# Shaping an antibody interface against PqqD

The target is coenzyme PQQ synthesis protein D (PqqD) from Bacillota: MALPKEIGPHTIVAQATGLVAADMDGEKVMLNIEKGKYFGLNRVGSRIWELLEKPLTVQEMVAVLLKEYDVEEKNCRQDVLTYLSKLYARGLVAIV

The starting antibody Fv is: VH: EVTLKESGPALVKPTQTLTLTCTFSGFSLSTFLGVGGWIRQPPGKALEWLANIYYIDGGDYNPSLKNRLTISKDTSKNQVVLTMTNMDPVDTATYYCARVDDSPINVWGQGTMVTVSS VL: DIQMTQSPSSLSASVGDRVTITCLASEDTYGDLAWYQQKPGKAPKLLIYAASNLESGVPSRFSGSGSGTDYTLTISSLQPEDFATYYCQQDDINIMTFGGGTKVEIK

Predicted structure:
Amino acid sequence: MALPKEIGPHTIVAQATGLVAADMDGEKVMLNIEKGKYFGLNRVGSRIWELLEKPLTVQEMVAVLLKEYDVEEKNCRQDVLTYLSKLYARGLVAIV
Amino acid sequence: EVTLKESGPALVKPTQTLTLTCTFSGFSLSTFLGVGGWIRQPPGKALEWLANIYYIDGGDYNPSLKNRLTISKDTSKNQVVLTMTNMDPVDTATYYCARVDDSPINVWGQGTMVTVSS
Amino acid sequence: DIQMTQSPSSLSASVGDRVTITCLASEDTYGDLAWYQQKPGKAPKLLIYAASNLESGVPSRFSGSGSGTDYTLTISSLQPEDFATYYCQQDDINIMTFGGGTKVEIK
Repeated sequence: MALPKEIGPHTIVAQATGLVAADMDGEKVMLNIEKGKYFGLNRVGSRIWELLEKPLTVQEMVAVLLKEYDVEEKNCRQDVLTYLSKLYARGLVAIV
Repeated sequence: EVTLKESGPALVKPTQTLTLTCTFSGFSLSTFLGVGGWIRQPPGKALEWLANIYYIDGGDYNPSLKNRLTISKDTSKNQVVLTMTNMDPVDTATYYCARVDDSPINVWGQGTMVTVSS
Repeated sequence: DIQMTQSPSSLSASVGDRVTITCLASEDTYGDLAWYQQKPGKAPKLLIYAASNLESGVPSRFSGSGSGTDYTLTISSLQPEDFATYYCQQDDINIMTFGGGTKVEIK
């Protein structure tokens, strides 16, 4: 039995394939055509999604967000790990 | 050690705007994780989520109410503020503020009763 | 919007009984499901997060299980202090939804 993958600081993530995405007033809406299910991301989630147009480690994503927002690194890292794990569970991002 | 306190009980008239303030103690809103949110409960009825706000820009709103809700924060005062427009008697409820960590709601305020009547 | 249906809406049980409460989601919640306890006149208290993780300070007689759309809260041996209403709650990235509640009455 293969172990489930977990997202950590060195995990490389990217946008999942098989999605059709549109931008609605700065917020992303994605459709998984195979499952017939759509997902909406708020402005923060949409920014994280945009950064994943190219593969990034979680650590690299956190570094970008720290330059854009006045937050502490530990708190930003914790939130990014949690949010990416939610996106991964829903098939919106993939581990590369 | 973390405590949350809603602004006191409110009596508002129909069509008026409700403003509720939640003050955090033992927790700084300048952190990225788990800022705050609001939930209401009409007397004898189920809990209804209203809104969450995060340190990073923006908030999430209950879709059925989002045209009436605005959530904001003031990190210098350790406060989260909810505004709800066009109040109606059906909006009479206990309003709770809440802390959201990296999981579901883990700390609740004691709640404040908001009554909407003439 | 995800609909959350709790069953039963109320129940009565004796001290020492095993109590099971179910929560059915209209769509997959991907394990992002929590359980809360609310006693009369009090704010809710988190019991279980991420479907099965026990919150710090919660007695081990409480447990959560399930996946997909079907979730269960179990109290292995009901105690007098467990008289309360229980709510499930899901987190669909940007939207939270509570179940209708289950009132547990102790005989």

Numbering is sequential along each chain. The target site has a hydrophobic patch around Val44, Tyr69 and Val71, a helix carrying Asp79 and Tyr83, and a basic edge of Lys37, Lys86 and Arg90. The heavy chain covers the patch and the light chain the edge.

All structures and outcomes here come from computation, with nothing measured. Each variant is built on and compared with the working design, the best so far.

## The patch and its surroundings

The first variant combines heavy-chain Tyr55Arg and Asp57Asn. The tyrosine contacts target Asp70 and Val71, and the aspartate pairs with target Arg43. Predicted binding is reduced. Neither replacement holds a contact, and arginine probably suits Val71 poorly.

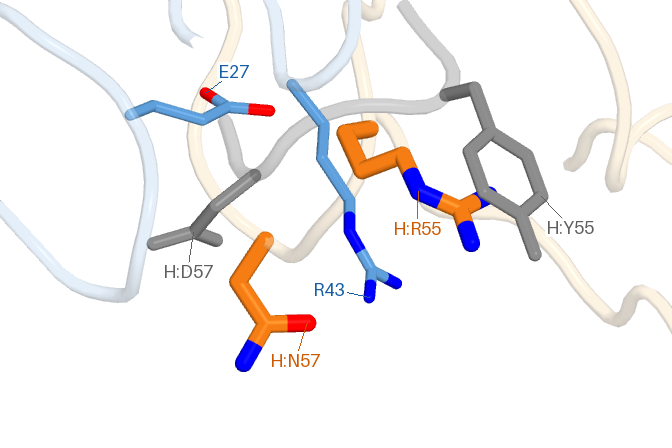
Heavy-chain Tyr55Arg and Asp57Asn near target Glu27 and Arg43, with the old binder overlaid on the new pose (old side chains gray, new orange, target blue). Dashes in these pictures mark polar contacts in a single prediction; a bond that most other predictions lack is treated as absent in the text.

Heavy-chain Thr31Gly comes with light-chain Ile93Leu. The threonine grazes target Asn75, while the isoleucine rests against target Leu41, Tyr83 and Arg90. Predicted affinity rises, and this becomes the working design. Leucine meets target Lys86, Leu87 and Arg90, perhaps fitting better, though the glycine may also help by freeing its loop.

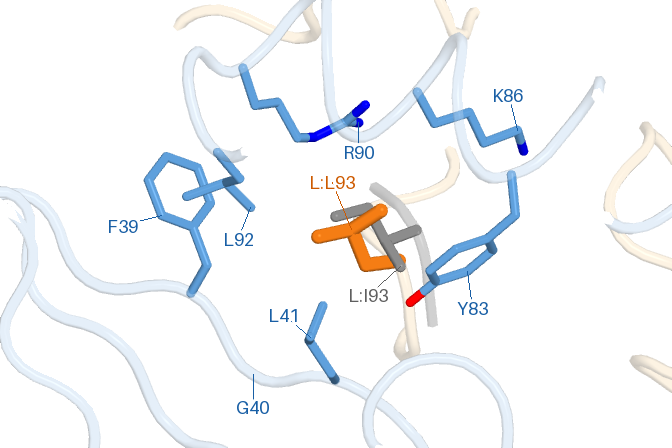
Light-chain Ile93Leu among target Leu41, Tyr83, Lys86 and Arg90.

Heavy-chain Ile56Tyr and Asp57Tyr replace an isoleucine against target Val44 and Tyr69 and an aspartate now just brushing target Arg43. Predicted binding is essentially unchanged, and neither is kept. Both rings find packing, but hydrogen bonds lost elsewhere may offset it.

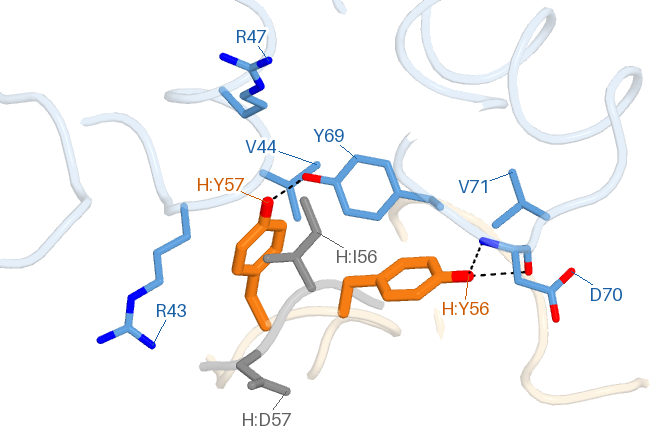
Heavy-chain Ile56Tyr and Asp57Tyr beside target Arg43, Val44 and Tyr69.

Heavy-chain Phe32Tyr and Ile56Gly alter that same isoleucine and a ring nestled among target Val44, Leu65, Tyr69 and Cys76. The pair is predicted to be tolerated, but is not adopted. Tyrosine lies against target Asn75 and glycine makes no lasting contact; new contacts, including heavy-chain Leu33 with target Cys76, may compensate.

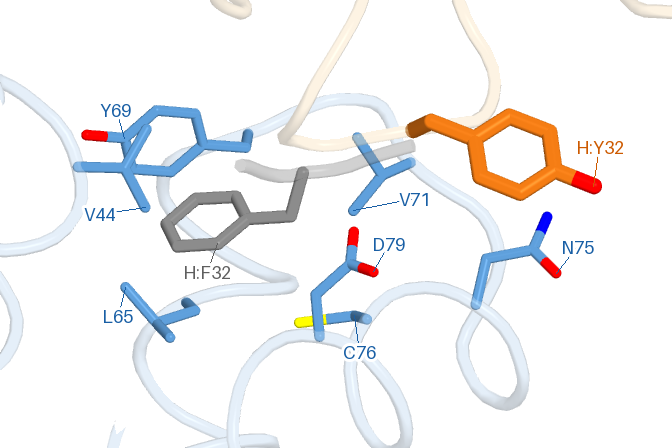
Heavy-chain Phe32Tyr with target Val44, Tyr69 and Asn75.

Heavy-chain Asp57Glu lengthens the side chain skimming target Arg43. Predicted affinity holds level, so aspartate stays. Glutamate forms a salt bridge with that arginine, perhaps only repaying the cost of shedding water.

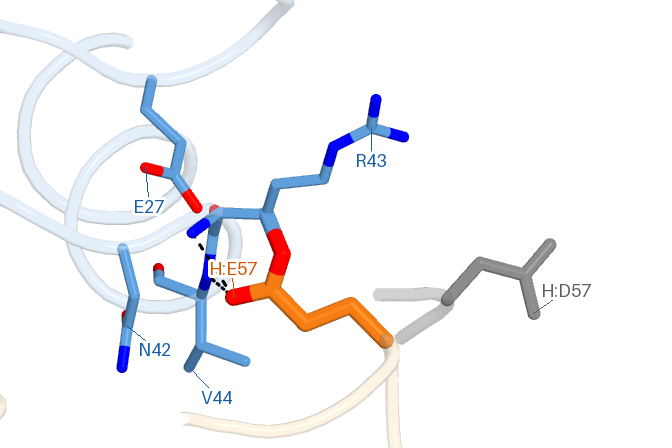
Heavy-chain Asp57Glu near target Asn42 and Arg43.

## The basic edge

Heavy-chain Leu33Val, Tyr55Arg and Ser103Val accompany light-chain Tyr30Asp. On the target, the leucine touches Val44, Asp79 and Tyr83, the heavy-chain tyrosine Asp70 and Val71, and the light-chain tyrosine Phe39, Ala89 and Arg90; the serine has no regular partner. By the model, this variant is far less likely to bind. It cannot be placed reliably, so contacts cannot explain why.

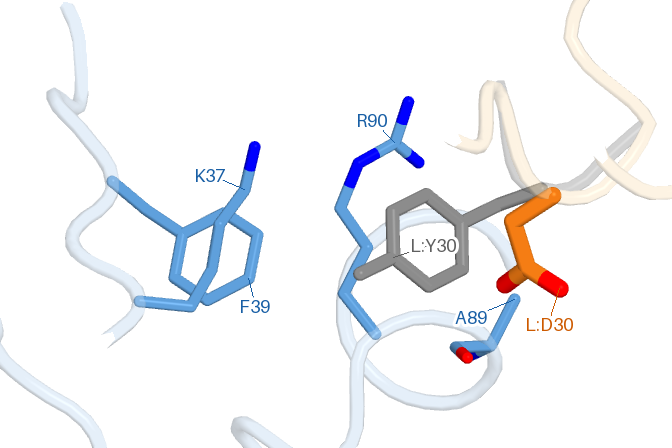
Light-chain Tyr30Asp, overlaid on the earlier pose, near target Phe39 and Arg90.

Light-chain Thr29Asp and Tyr30Ile change a threonine grazing target Arg90 and the ring against target Phe39. Predicted affinity falls sharply. Aspartate reaches target Lys37, but isoleucine finds no partner, suggesting that hydrophobicity cannot replace the ring's reach.

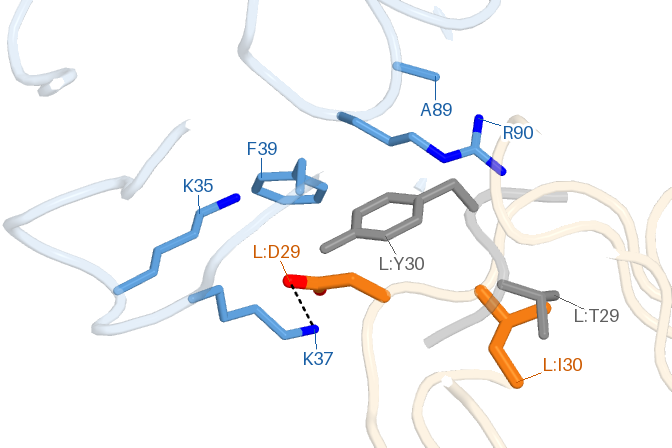
Light-chain Thr29Asp and Tyr30Ile with target Lys37, Phe39 and Arg90.

Light-chain Tyr30Pro and Asp91Trp replace the same ring and an aspartate salt-bridged to target Lys86. Together they are predicted to be severely damaging. No dependable arrangement emerges, plausibly because packing and charge pairing disappear together.

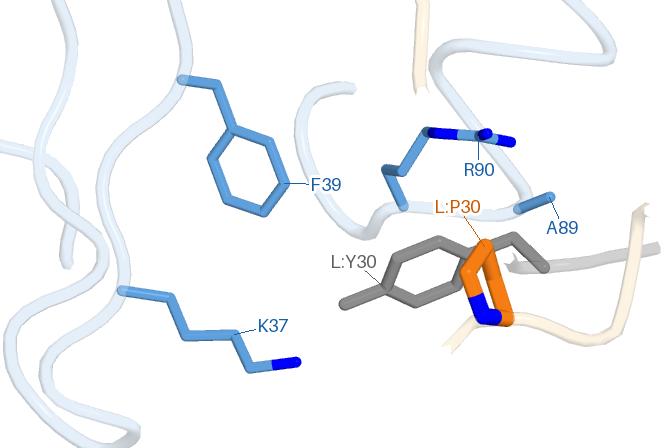
Light-chain Tyr30Pro beside target Phe39, Ala89 and Arg90.

Heavy-chain Asp60Thr and light-chain Asp92Gln neutralize residues in glancing contact with target Asn42 and Arg90, respectively. Predicted binding is greatly reduced, and the complex is uncertain. Such faint contacts do not explain this, although longer-range attraction to the basic edge might.

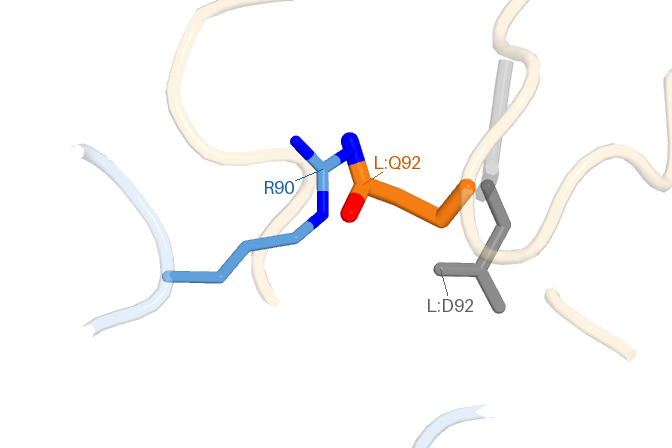
Light-chain Asp92Gln, overlaid on the earlier pose, beside target Arg90.

## The patch rim and the helix

Heavy-chain Ser30Ala and Tyr55Val replace residues hydrogen-bonded to target Asn75 and the target Asp70 backbone, respectively. The pair is predicted to be advantageous and joins the working design. Alanine only skims target Asp70, while valine sits against target Tyr69 and Val71. Nonpolar packing may matter more here than those hydrogen bonds.

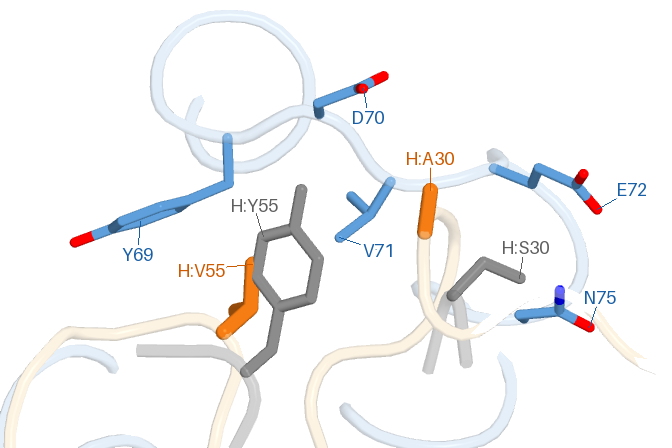
Heavy-chain Ser30Ala and Tyr55Val near target Tyr69, Asp70, Val71 and Asn75.

Heavy-chain Asp102Phe changes a residue touching target Thr82 and lying near target Asp79. Predicted binding is improved, and the mutation is kept. The ring contacts target Val44, Asp79, Thr82 and Tyr83, and the backbone hydrogen-bonds to target Lys86. This lone change probably both relieves charge repulsion and buries nonpolar surface.

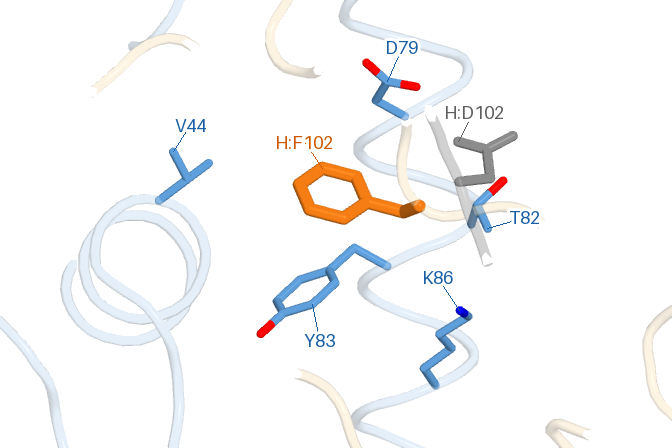
Heavy-chain Asp102Phe among target Val44, Asp79, Thr82 and Tyr83.

## Across both chains' footprints

Heavy-chain Ile56Leu and Ser103Met come with light-chain Tyr30Phe and Asp32Thr. On the target, the isoleucine touches Arg43, Val44 and Tyr69, the serine grazes Thr82, the tyrosine covers Phe39, and the aspartate pairs with Arg90. Predicted affinity falls. Packing largely survives, but threonine offers target Arg90 only a hydrogen bond, making the lost salt bridge a likely cause.

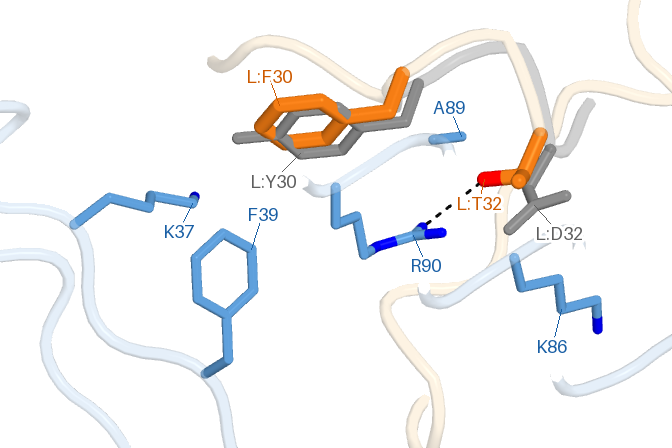
Light-chain Tyr30Phe and Asp32Thr with target Phe39, Lys86 and Arg90.

The next variant carries heavy-chain Ile56Lys, Asp60Asn, Phe102Tyr and Asn106Pro. The isoleucine lies on the patch, the aspartate hydrogen-bonds to target Asn42, the phenylalanine spans target Val44 and Tyr83, and the asparagine has no steady partner. The model finds it much less likely to bind. Lysine makes no lasting contact, possibly repelled by target Arg43, while tyrosine misses target Val44. Light-chain Asp91 also loses its salt bridge, so the cause may be shared.

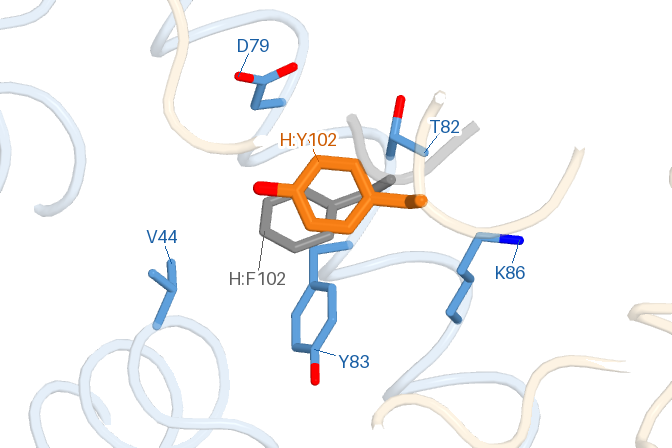
Heavy-chain Phe102Tyr near target Val44, Asp79 and Tyr83.

Heavy-chain Leu33Ser and light-chain Leu93Tyr exchange two leucines, the first against target Val71, Cys76 and Asp79, the second among target Leu41, Tyr83 and Leu87. Predicted binding drops steeply, leaving no trustworthy placement. Serine may be too small and polar, and tyrosine too bulky.

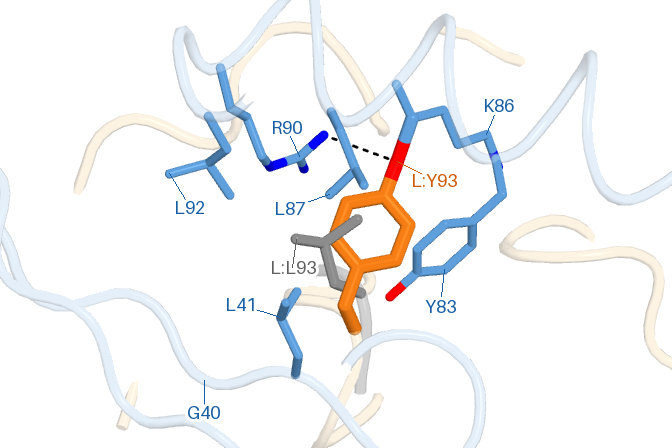
Light-chain Leu93Tyr among target Leu41, Tyr83 and Leu87.

Heavy-chain Phe32Tyr, Ile56Asn, Gly58Ser and Pro104Gly come together. The phenylalanine now rests on target Asn75, the isoleucine lies on the patch, the glycine brushes target Arg43, and the proline has no regular contact. Predicted affinity rises, and all four enter the working design. Tyrosine keeps target Asn75, asparagine keeps target Tyr69, and serine settles against target Arg43. Heavy-chain Tyr54 gains a hydrogen bond to target Asn42, suggesting a better-seated loop, though no single mutation can be credited.

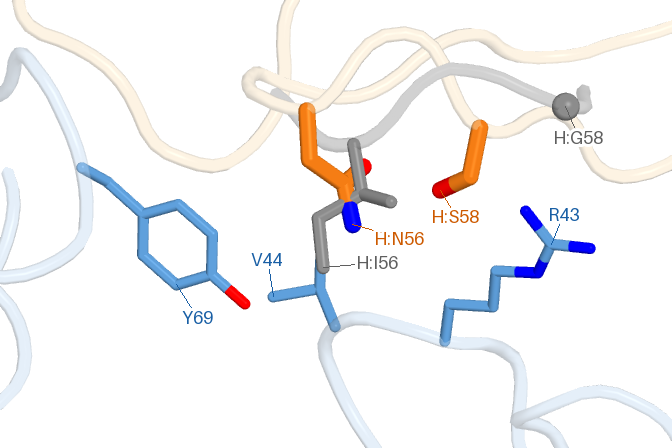
Heavy-chain Ile56Asn and Gly58Ser beside target Arg43, Val44 and Tyr69.

Heavy-chain Leu33Phe and Asp60Lys replace the patch-facing leucine, whose backbone bonds to target Asp79, and the aspartate bonded to target Asn42. The combination is predicted to be damaging. Phenylalanine covers more of the patch and lysine pairs with target Glu27, but the hydrogen bonds to target Asp79 and Asn42 vanish, which may outweigh those gains.

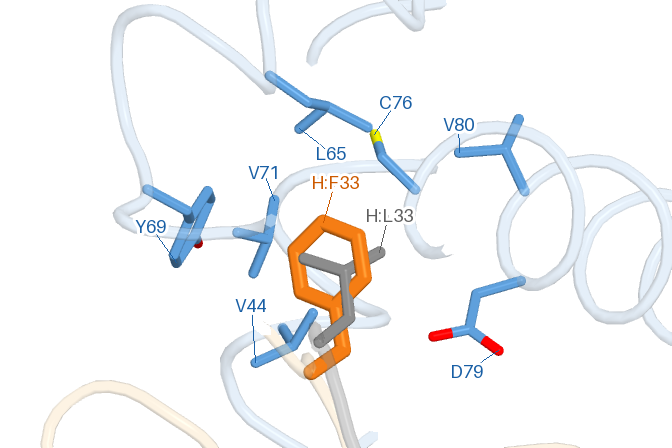
Heavy-chain Leu33Phe among target Val44, Leu65, Tyr69 and Asp79.

Heavy-chain Tyr32Asn, Tyr54Ile and Asp60Asn accompany light-chain Tyr30Gln. The first position touches target Asn75, the next two hydrogen-bond to target Asn42, and the fourth covers target Phe39, Ala89 and Arg90. Predicted binding is much reduced. The antibody shifts, both bonds to target Asn42 disappear, and glutamine retains only target Arg90, probably loosening both chains' hold.

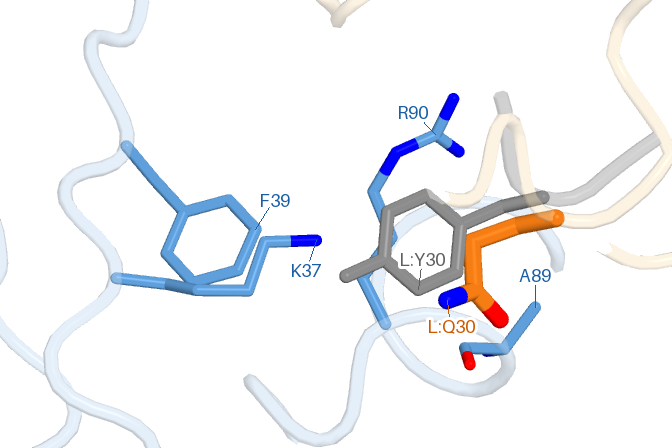
Light-chain Tyr30Gln near target Phe39, Ala89 and Arg90.

Heavy-chain Tyr32Phe and light-chain Leu93Pro alter the ring on target Asn75 and the leucine against target Leu41, Leu87 and Arg90. Predicted affinity plunges, with no reliable complex. Phenylalanine serves in earlier working designs, so proline, shorter than leucine and restrictive to the backbone, is the likelier cause.

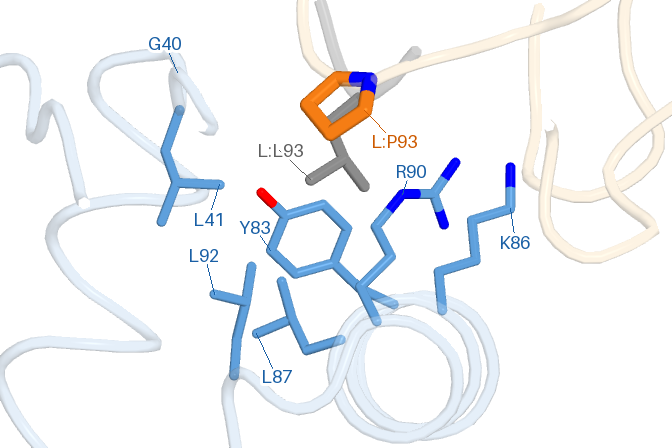
Light-chain Leu93Pro, overlaid on the earlier pose, near target Leu41, Leu87 and Arg90.

## The whole interface

The best design carries heavy-chain Ser30Ala, Thr31Gly, Phe32Tyr, Tyr55Val, Ile56Asn, Gly58Ser, Asp102Phe and Pro104Gly, plus light-chain Ile93Leu. By the model, it is far more likely to bind than the start.

Its sequence is: VH: EVTLKESGPALVKPTQTLTLTCTFSGFSLAGYLGVGGWIRQPPGKALEWLANIYVNDSGDYNPSLKNRLTISKDTSKNQVVLTMTNMDPVDTATYYCARVDFSGINVWGQGTMVTVSS VL: DIQMTQSPSSLSASVGDRVTITCLASEDTYGDLAWYQQKPGKAPKLLIYAASNLESGVPSRFSGSGSGTDYTLTISSLQPEDFATYYCQQDDLNIMTFGGGTKVEIK

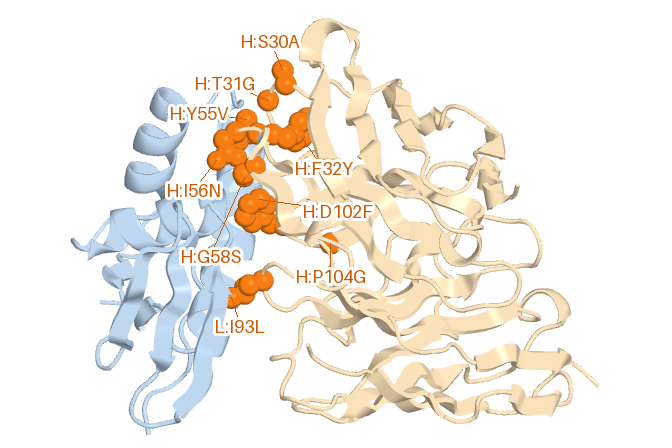
The final complex, with the target pale blue, the binder pale orange and changed side chains as orange spheres.

Over the patch and helix, the predictions favor nonpolar heavy-chain residues: Leu33, Val55 and, most clearly, Phe102 instead of an acid near target Asp79. They also favor keeping heavy-chain Tyr54 and Asp60 hydrogen-bonded to target Asn42. At the basic edge, they favor light-chain Tyr30 against target Phe39, light-chain Leu93 against target Leu41 and Leu87, and light-chain Asp32 and Asp91 paired with target Arg90 and Lys86.

Heavy-chain positions 56 and 57 appear more permissive. The changes to avoid, inferred from combined mutations, are positive charges at heavy-chain 55, 56 or 60, loss of the light-chain acids or the ring at light-chain 30, and tyrosine or proline at light-chain 93.